# Shaping a minibinder against a SnoaL-like polyketide cyclase

Target, a SnoaL-like polyketide cyclase from Halobacteria: MATEPQTAKAVVRRYTEEGYNEENPAVIEETVADDVVVHGLHGVDGSLHGSDAYLEWAGDLFRAMPDAEVETESLIAEGDMAAVHWTISGTQEGQLGELPATGESFTMRALAFFRIEDGEIVEKWYNPDELSMLQQLGLTD

Starting binder, 73 residues: MSLEEFKERAEEYRDRVREKIEEKGPAKLGSLSAADVDGFYEMMVRLAEASEEHREELEKMLDIREERLDAVR

Computed backbone of the complex, before any changes:
């Protein structure tokens, strides 16, 4: 019945809190478009295309780091655009791609930019402090 | 800072990230590709153009990322 599109802020908040923090792939599926394009994901060469591939990546993440938490430090939006500053923490309890389970914990900051159409994320640019994460996990020299 | 100054700063950040990608390789870092950095810059500029409040917040975000980028030396 409600046909009013969600605001870009509301979409990103639901994606973050209900999707990632509650580890609920159904919410992630509802908030990303079928043809979503995501740039900058760990272990992905180039861009990841499509919600099926993205949900598989998210599922691997949830399995590898079941205690991961995402805290929104700031979130701005205008029209179909949003930008977020996150603090992300977790423990590498399982293998994620080529990253072995170390049992170590990390806290890192990340930026992300989103383009939203019809209440769904159609494109995301993820820019994490990945080197900091790898250093804390003991995976660098 | 003015919108023009913000655009110059964002462009410099873009160029520095590209340099790091070429030095360290995008696939090994799992980060934005060189082409995707352009899209990241475009999004920053569009948000900064929309309001001064967005520009001020984006400046804070850049401060955080630039500090970390400098530390990777």
């Amino acid at each position: 019945m409600a046909t009013e599109p969600q605001t870009a802020k509301a979409v990103v908040r639901r994606y973050t809190e209900e999707g990632y923090n509650e580890e609920n792939p159904a919410v992630i599926e509802e908030t990303v478009a079928d043809d979503v394009v995501v740039h900058g994901l760990h272990g992905v060469d180039g861009s990841l295309h499509g919600s099926d591939a993205y949900l598989e990546w998210a599922g691997d993440l949830f399995r590898a780091m079941p205690d991961a938490e995402v805290e929104t430090e700031s979130l701005i939006a205008e029209g179909d655009m949003a930008a977020v500053h996150w603090t992300i923490s977790g423990t590498q309890e399982g293998q994620l791609g080529e990253l072995p389970a170390t049992g170590e914990s990390f806290t890192m900051r990340a930026l992300a930019f989103f383009r939203i159409e019809d209440g769904e994320i159609v494109e995301k640019w993820y820019n994490p402090d990945e080197l900091s994460m790898l250093q804390q996990l003991g995976l660098t020299d | 800072m003015s919108l023009e100054e913000f655009k110059e700063r964002a462009e410099e950040y873009r160029d520095r990230v590209r340099e790091k990608i070429e030095e360290k390789g995008p696939a090994k870092l799992g980060s934005l590709s060189a082409a995707d950095v352009d899209g990241f810059y475009e999004m920053m500029v569009r948000l900064a153009e929309a309001s001064e409040e967005h520009r001020e917040e984006l400046e804070k975000m850049l401060d955080i990322r630039e500090e970390r980028l400098d530390a990777v030396r």

The site lies mostly on the target's strands, where I76, M81, L111, F113 and W125 offer a hydrophobic surface bordered by polar residues such as H39, E78, R109 and N127. The binder covers it with helices 2 and 3 and the loop preceding helix 2. All structures and binding effects described here are computed predictions, not measurements. Every replacement is made in the binder, on the best design so far.

## Helices 2 and 3 across the strands

Trial 1 combines L29→Q, F40→L and R65→W. Loop residue L29 has no steady contact, F40 in helix 2 touches target L111, F113, W125 and N127, and R65 in helix 3 rests on L111 and hydrogen-bonds to N127. The ranking is about unchanged. L40 keeps only F113 and W125, while W65 covers L111 and F113. Binder R68 takes up hydrogen bonding to N127, which may offset the lost bond.

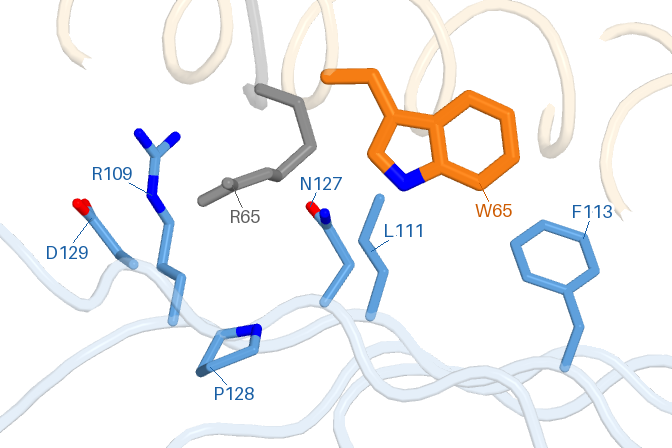
R65→W near target L111, F113 and N127, with the old side chain gray, the new one orange and target residues blue. Only one of the repeated predictions is pictured each time, with dashes for its possible hydrogen bonds; the text follows the consensus of the predictions, so the two can differ.

Trial 2 makes R46→V, I64→R and R65→F. R46 in helix 2 touches target M81 and forms a salt bridge with D80, I64 in helix 3 lies against H85 and R109, and R65 meets L111 and N127. The calculation strongly disfavors the set and finds no reliable binding arrangement. An arginine beside target R109 could be repelled, though no single replacement can be blamed.

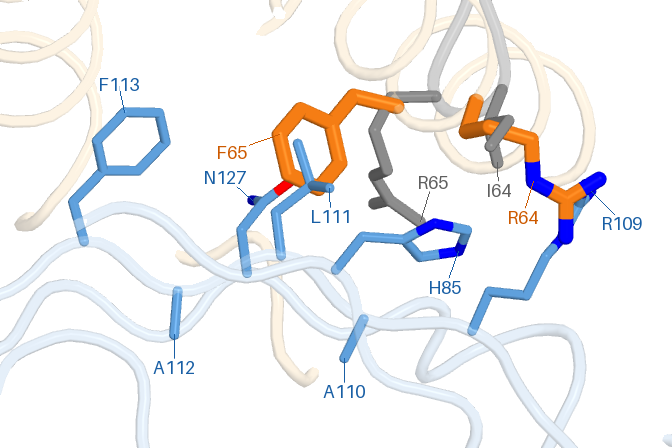
R65→F and I64→R, laid onto the earlier design's pose, near target H85, R109, L111 and N127.

Trial 3 brings M43→F, L47→I, M61→L and E67→Q. In helix 2, M43 and L47 share target M81 and F113, and M43 also reaches W125. In helix 3, M61 covers target A83, V84, H85 and L111, while E67 grazes R109. The predicted loss is large, and the binder cannot be placed with confidence. The hydrophobic replacements all stay hydrophobic, so shape may be the problem.

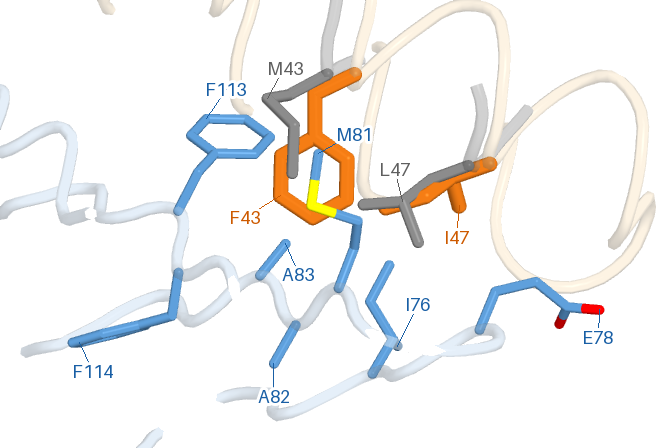
M43→F and L47→I near target I76, M81 and F113.

Trial 4 tests R65→Y alone, removing the arginine that touches target L111 and hydrogen-bonds to N127. The design ranks about level. Y65 lies against both residues, and binder R68 gains hydrogen bonds to N127 and the P128 backbone. Position 65 apparently does not need a charge.

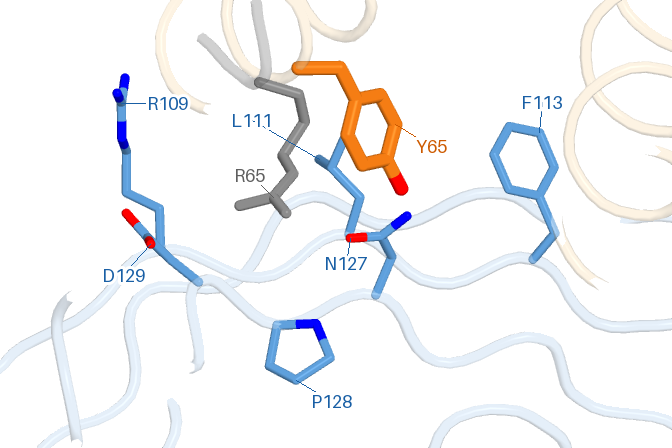
R65→Y near target L111, N127 and P128.

Trial 5 joins D36→Q and M43→F in helix 2 with E57→Q and R68→K in helix 3. D36 hydrogen-bonds to target H39, M43 sits on M81, F113 and W125, E57 bonds to S74 and touches I76, and R68 pairs with D129. The variant ranks far worse, with no trustworthy pose. M43→F is shared with trial 3, suggesting that a rigid ring fits poorly where methionine can bend, but it is never tested alone.

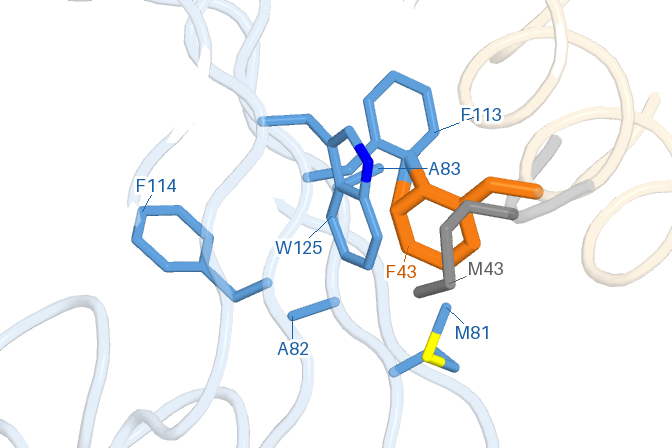
M43→F near target M81, F113 and W125.

Trial 6 introduces A27→K, M44→F, I64→E and V72→F. Loop residue A27 makes no lasting contact, M44 in helix 2 touches target F113, I64 meets H85 and R109, and V72 near the binder's end touches L131. There is no clear predicted change. F44 adds L111, F72 stays on L131, and E64 hydrogen-bonds to H85 and forms a salt bridge with R109. Losses elsewhere, including binder L58's contact with F113, may cancel these additions.

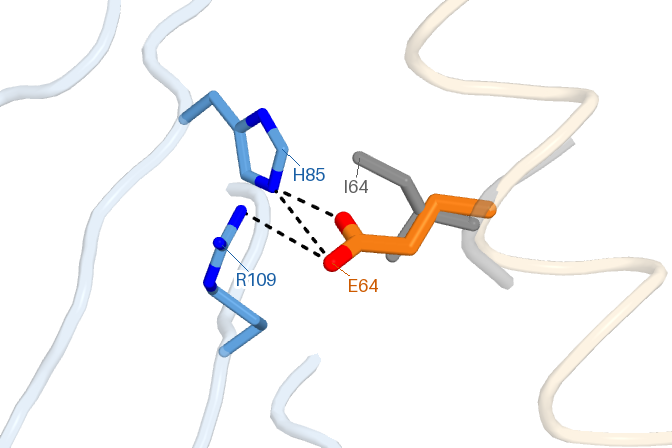
I64→E beside target H85 and R109.

## The binder's loop and helix 2

Trial 7 applies S31→T, R46→I and R65→M. Loop residue S31 only brushes target G40 and E130, R46 contacts D80 and M81, and R65 contacts L111 and N127. The calculation is indifferent. T31 settles against G40 and its backbone bonds to E130, while I46 keeps M81 and M65 keeps L111. The D80 salt bridge disappears without a net cost, so it seems dispensable.

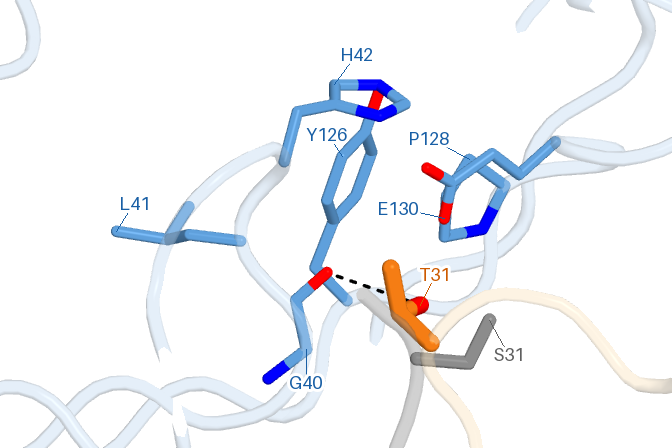
S31→T near target G40 and E130.

Trial 8 makes L29→T, F40→W, H54→R and R68→H. L29 is free of steady contacts, F40 spans target L111, F113, W125 and N127, and R68 pairs with D129. H54 in helix 3 touches target I76 and hydrogen-bonds to E78 and the A77 backbone. The ranking holds roughly steady. W40 keeps F113 and W125 and bonds to N127, and H68 bonds to D129. R54 loses the histidine's bonds and approaches the like-charged target K9, possibly masking a benefit elsewhere.

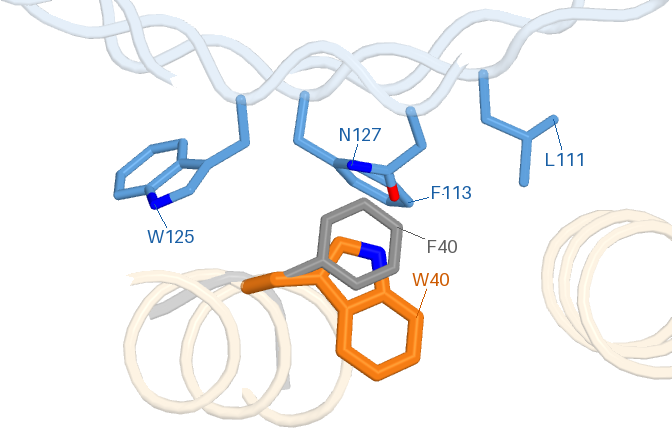
F40→W near target L111, F113, W125 and N127.

Trial 9 groups L32→K, R46→Y, L47→I and E67→Q. Loop residue L32 nestles against target H39, G40, W125 and N127. R46 meets target D80 and M81, L47 meets M81 and F113, and E67 is just within reach of R109. The set is predicted to destabilize the complex greatly, and no dependable pose emerges. Burying a lysine in place of L32 could be costly, but L47→I and E67→Q, both present in trial 3, are also suspects.

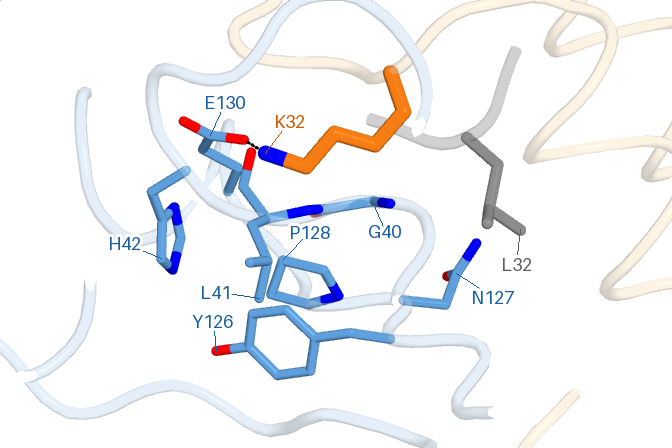
L32→K near target G40, L41 and N127.

Trial 10 makes only F40→I, replacing the ring that touches target L111, F113, W125 and N127. This is predicted to stabilize the complex and becomes the best design so far. I40 keeps all but L111, and binder S31 now hydrogen-bonds to the backbone of target G40 and L41, although binder L47 and L58 leave F113. A compact, branched side chain may let the binder seat differently. Leucine brought no gain in trial 1, but came with other replacements.

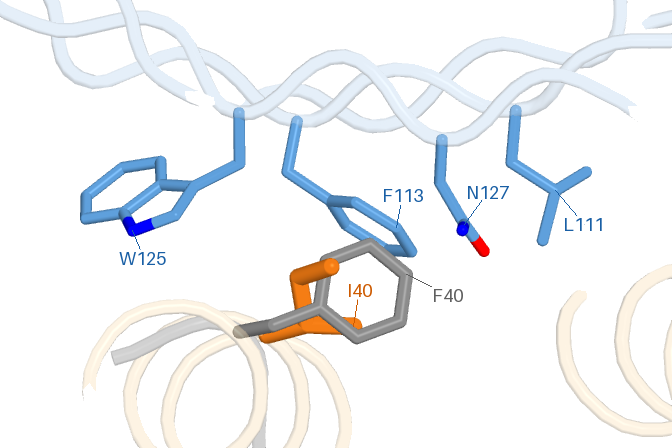
F40→I near target L111, F113, W125 and N127.

## The rim and the aromatic patch

Trial 11 tests D63→E at a helix 3 position with no steady target contact. The prediction is essentially the same. E63 also stays clear of the target, as might be expected from slightly lengthening an acid outside the interface. Binder S31 loses its bond to target G40 without evident effect.

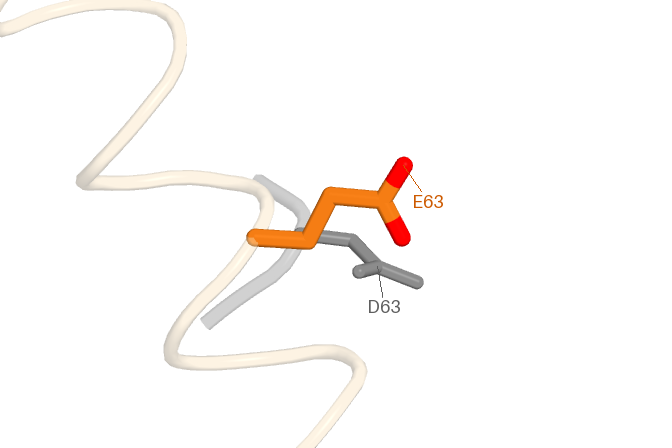
D63→E, with no target residue close enough to be drawn.

Trial 12 combines S31→F, D36→Q, R46→W and A71→I. S31 bonds to the backbone at target G40 and L41, D36 bonds to H39, R46 meets D80 and M81, and A71 in helix 3 skims L131. The design ranks far worse. F31 has no steady contact, whereas Q36 bonds to target H39 and S47, W46 lies on E78 and M81, and I71 still only skims L131. Losing serine's hydrogen bonds may contribute, but the contacts do not explain so large a drop.

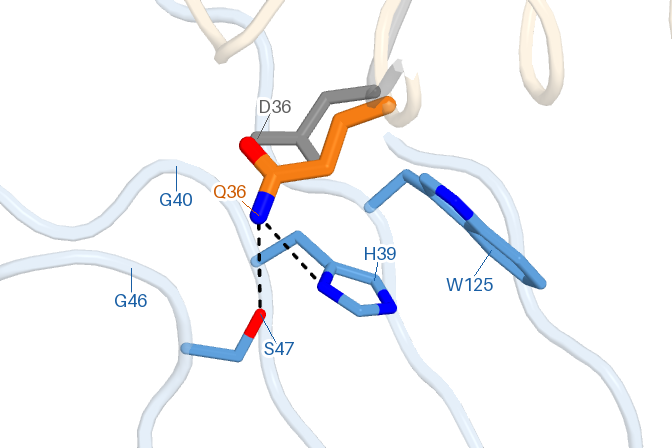
D36→Q near target H39, S47 and W125.

Trial 13 brings L29→P, R46→E, H54→N and R68→M. L29 lightly touches target E130, R46 meets D80 and M81, H54 meets I76, A77 and E78, and R68 pairs with D129. The calculation favors the set, and all four are carried forward. P29 rests on target G43, and binder G30 forms a backbone-to-backbone hydrogen bond with target V44. E46, N54 and M68 stay against M81, I76 and D129, respectively, and binder E67 gains a salt bridge with R109. Proline may hold the loop in a useful shape, though the credit cannot be divided. The gain comes despite the loss of both arginine salt bridges and S31's bonds.

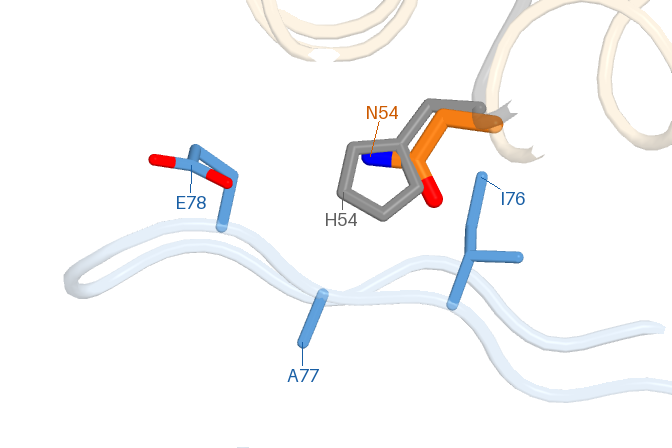
H54→N near target I76, A77 and E78.

Trial 14 tries I40→M alone, where isoleucine now sits on target F113 and W125. The result is a predicted loss, so I40 stays. M40 keeps both contacts and adds N127, so lost contact at this position is not the explanation. The flexible chain may cost more to fix in place than the compact isoleucine.

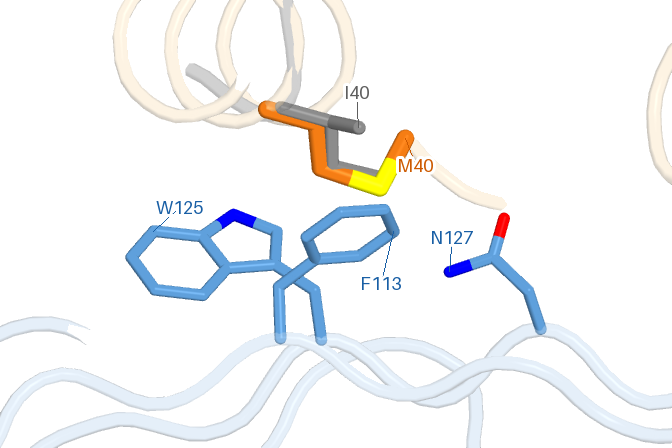
I40→M near target F113, W125 and N127.

Trial 15 makes V17→A, G39→A and R65→L. Neither V17 in helix 1 nor G39 in helix 2 touches the target steadily, and R65 contacts L111 and N127. The variant ranks better and becomes the best design so far. A17 remains off the interface, A39 reaches target W125, and L65 lies against L111 and N127. Binder D36 also gains a hydrogen bond to W125. Alanine may both steady the helix and fill a small gap. Leucine suits L111, but other uncharged residues at 65 gave no gain, and its own share is unknown.

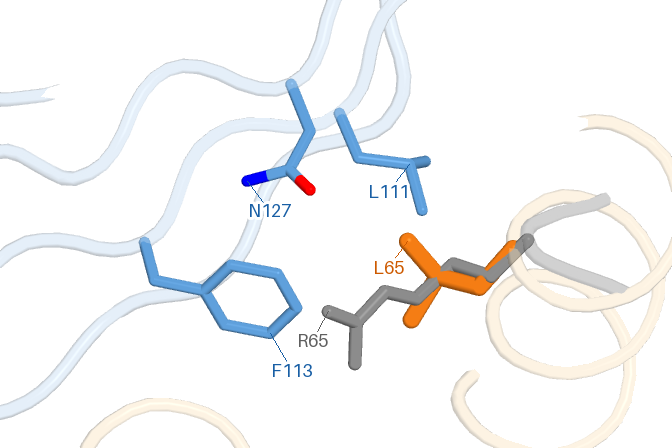
R65→L near target L111, F113 and N127.

## The stretch from target I76 to H85

Trial 16 restores the original arginine with E46→R, where glutamate touches target M81. The ranking hardly moves, and E46 is retained. R46 also lies on M81, without recovering the D80 salt bridge. Charge here seems to matter little, so R46→E is unlikely to account for the gain in trial 13.

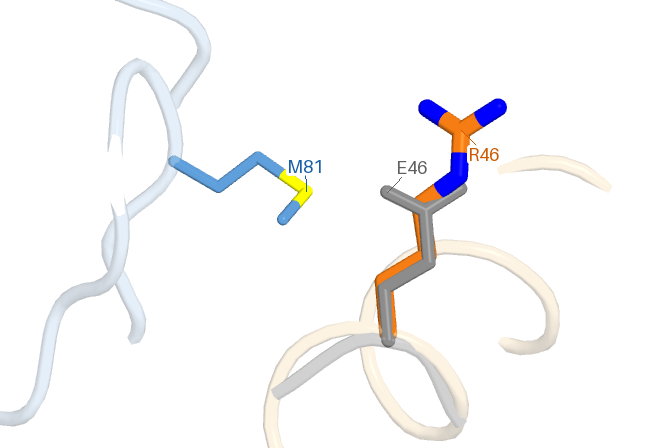
E46→R beside target M81.

Trial 17 combines L47→D, M61→L, I64→L and L65→P. L47 now rests on target I76, A77 and E78, M61 on A83, V84, H85 and L111, I64 on H85, R109 and L111, and L65 on L111 and N127. The set is heavily disfavored, leaving no credible pose. Aspartate would face the acidic E78, proline would probably disrupt helix 3, and M61→L recurs from trial 3. Any of these could be responsible.

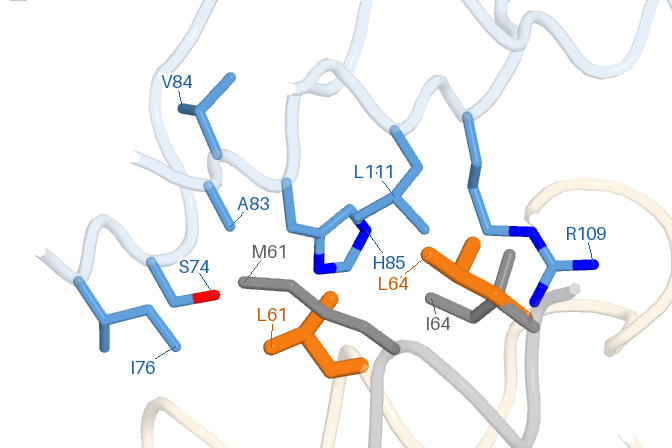
M61→L and I64→L near target A83, H85, R109 and L111.

## What the target asks of a binder

The best design overall comes from trial 15: MSLEEFKERAEEYRDRAREKIEEKGPAKPGSLSAADVDAIYEMMVELAEASEENREELEKMLDILEEMLDAVR

It carries V17→A, L29→P, G39→A, F40→I, R46→E, H54→N, R65→L and R68→M. It ranks far better than the start, and its interface is predicted with confidence.

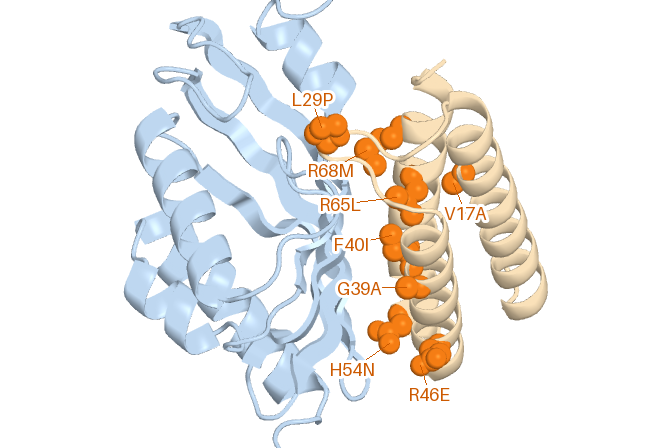
The final complex, with the target pale blue, the binder pale orange and side chains that differ from the start as orange spheres.

The predictions favor well-fitted hydrophobic side chains over added bulk. Binder A39, I40, M43 and M44 cover the patch formed by target M81, F113 and W125. The clearest evidence is at position 40, where isoleucine beats both phenylalanine and methionine in single replacements. Binder L47 and L58 cover target I76, and M61, I64 and L65 surround L111.

At the rim, the favored design places binder P29, G30 and L32 along the target's loop around G40 to V44. It keeps polar partners where the target offers them: binder D36 for H39 and W125, N54 for the A77 backbone, E57 for S74 and E67 for R109. Salt bridges to target D80 and D129 appear optional, and binder position 46 accepts either charge.

The calculations argue for caution with charge at binder positions 32 and 47, a ring at 31 or 43, arginine at 64 and proline in helix 3. They also argue for keeping L47 and M61, even over similar hydrophobic residues. These warnings come from combined replacements, so each is less certain than the predicted preference for isoleucine at 40.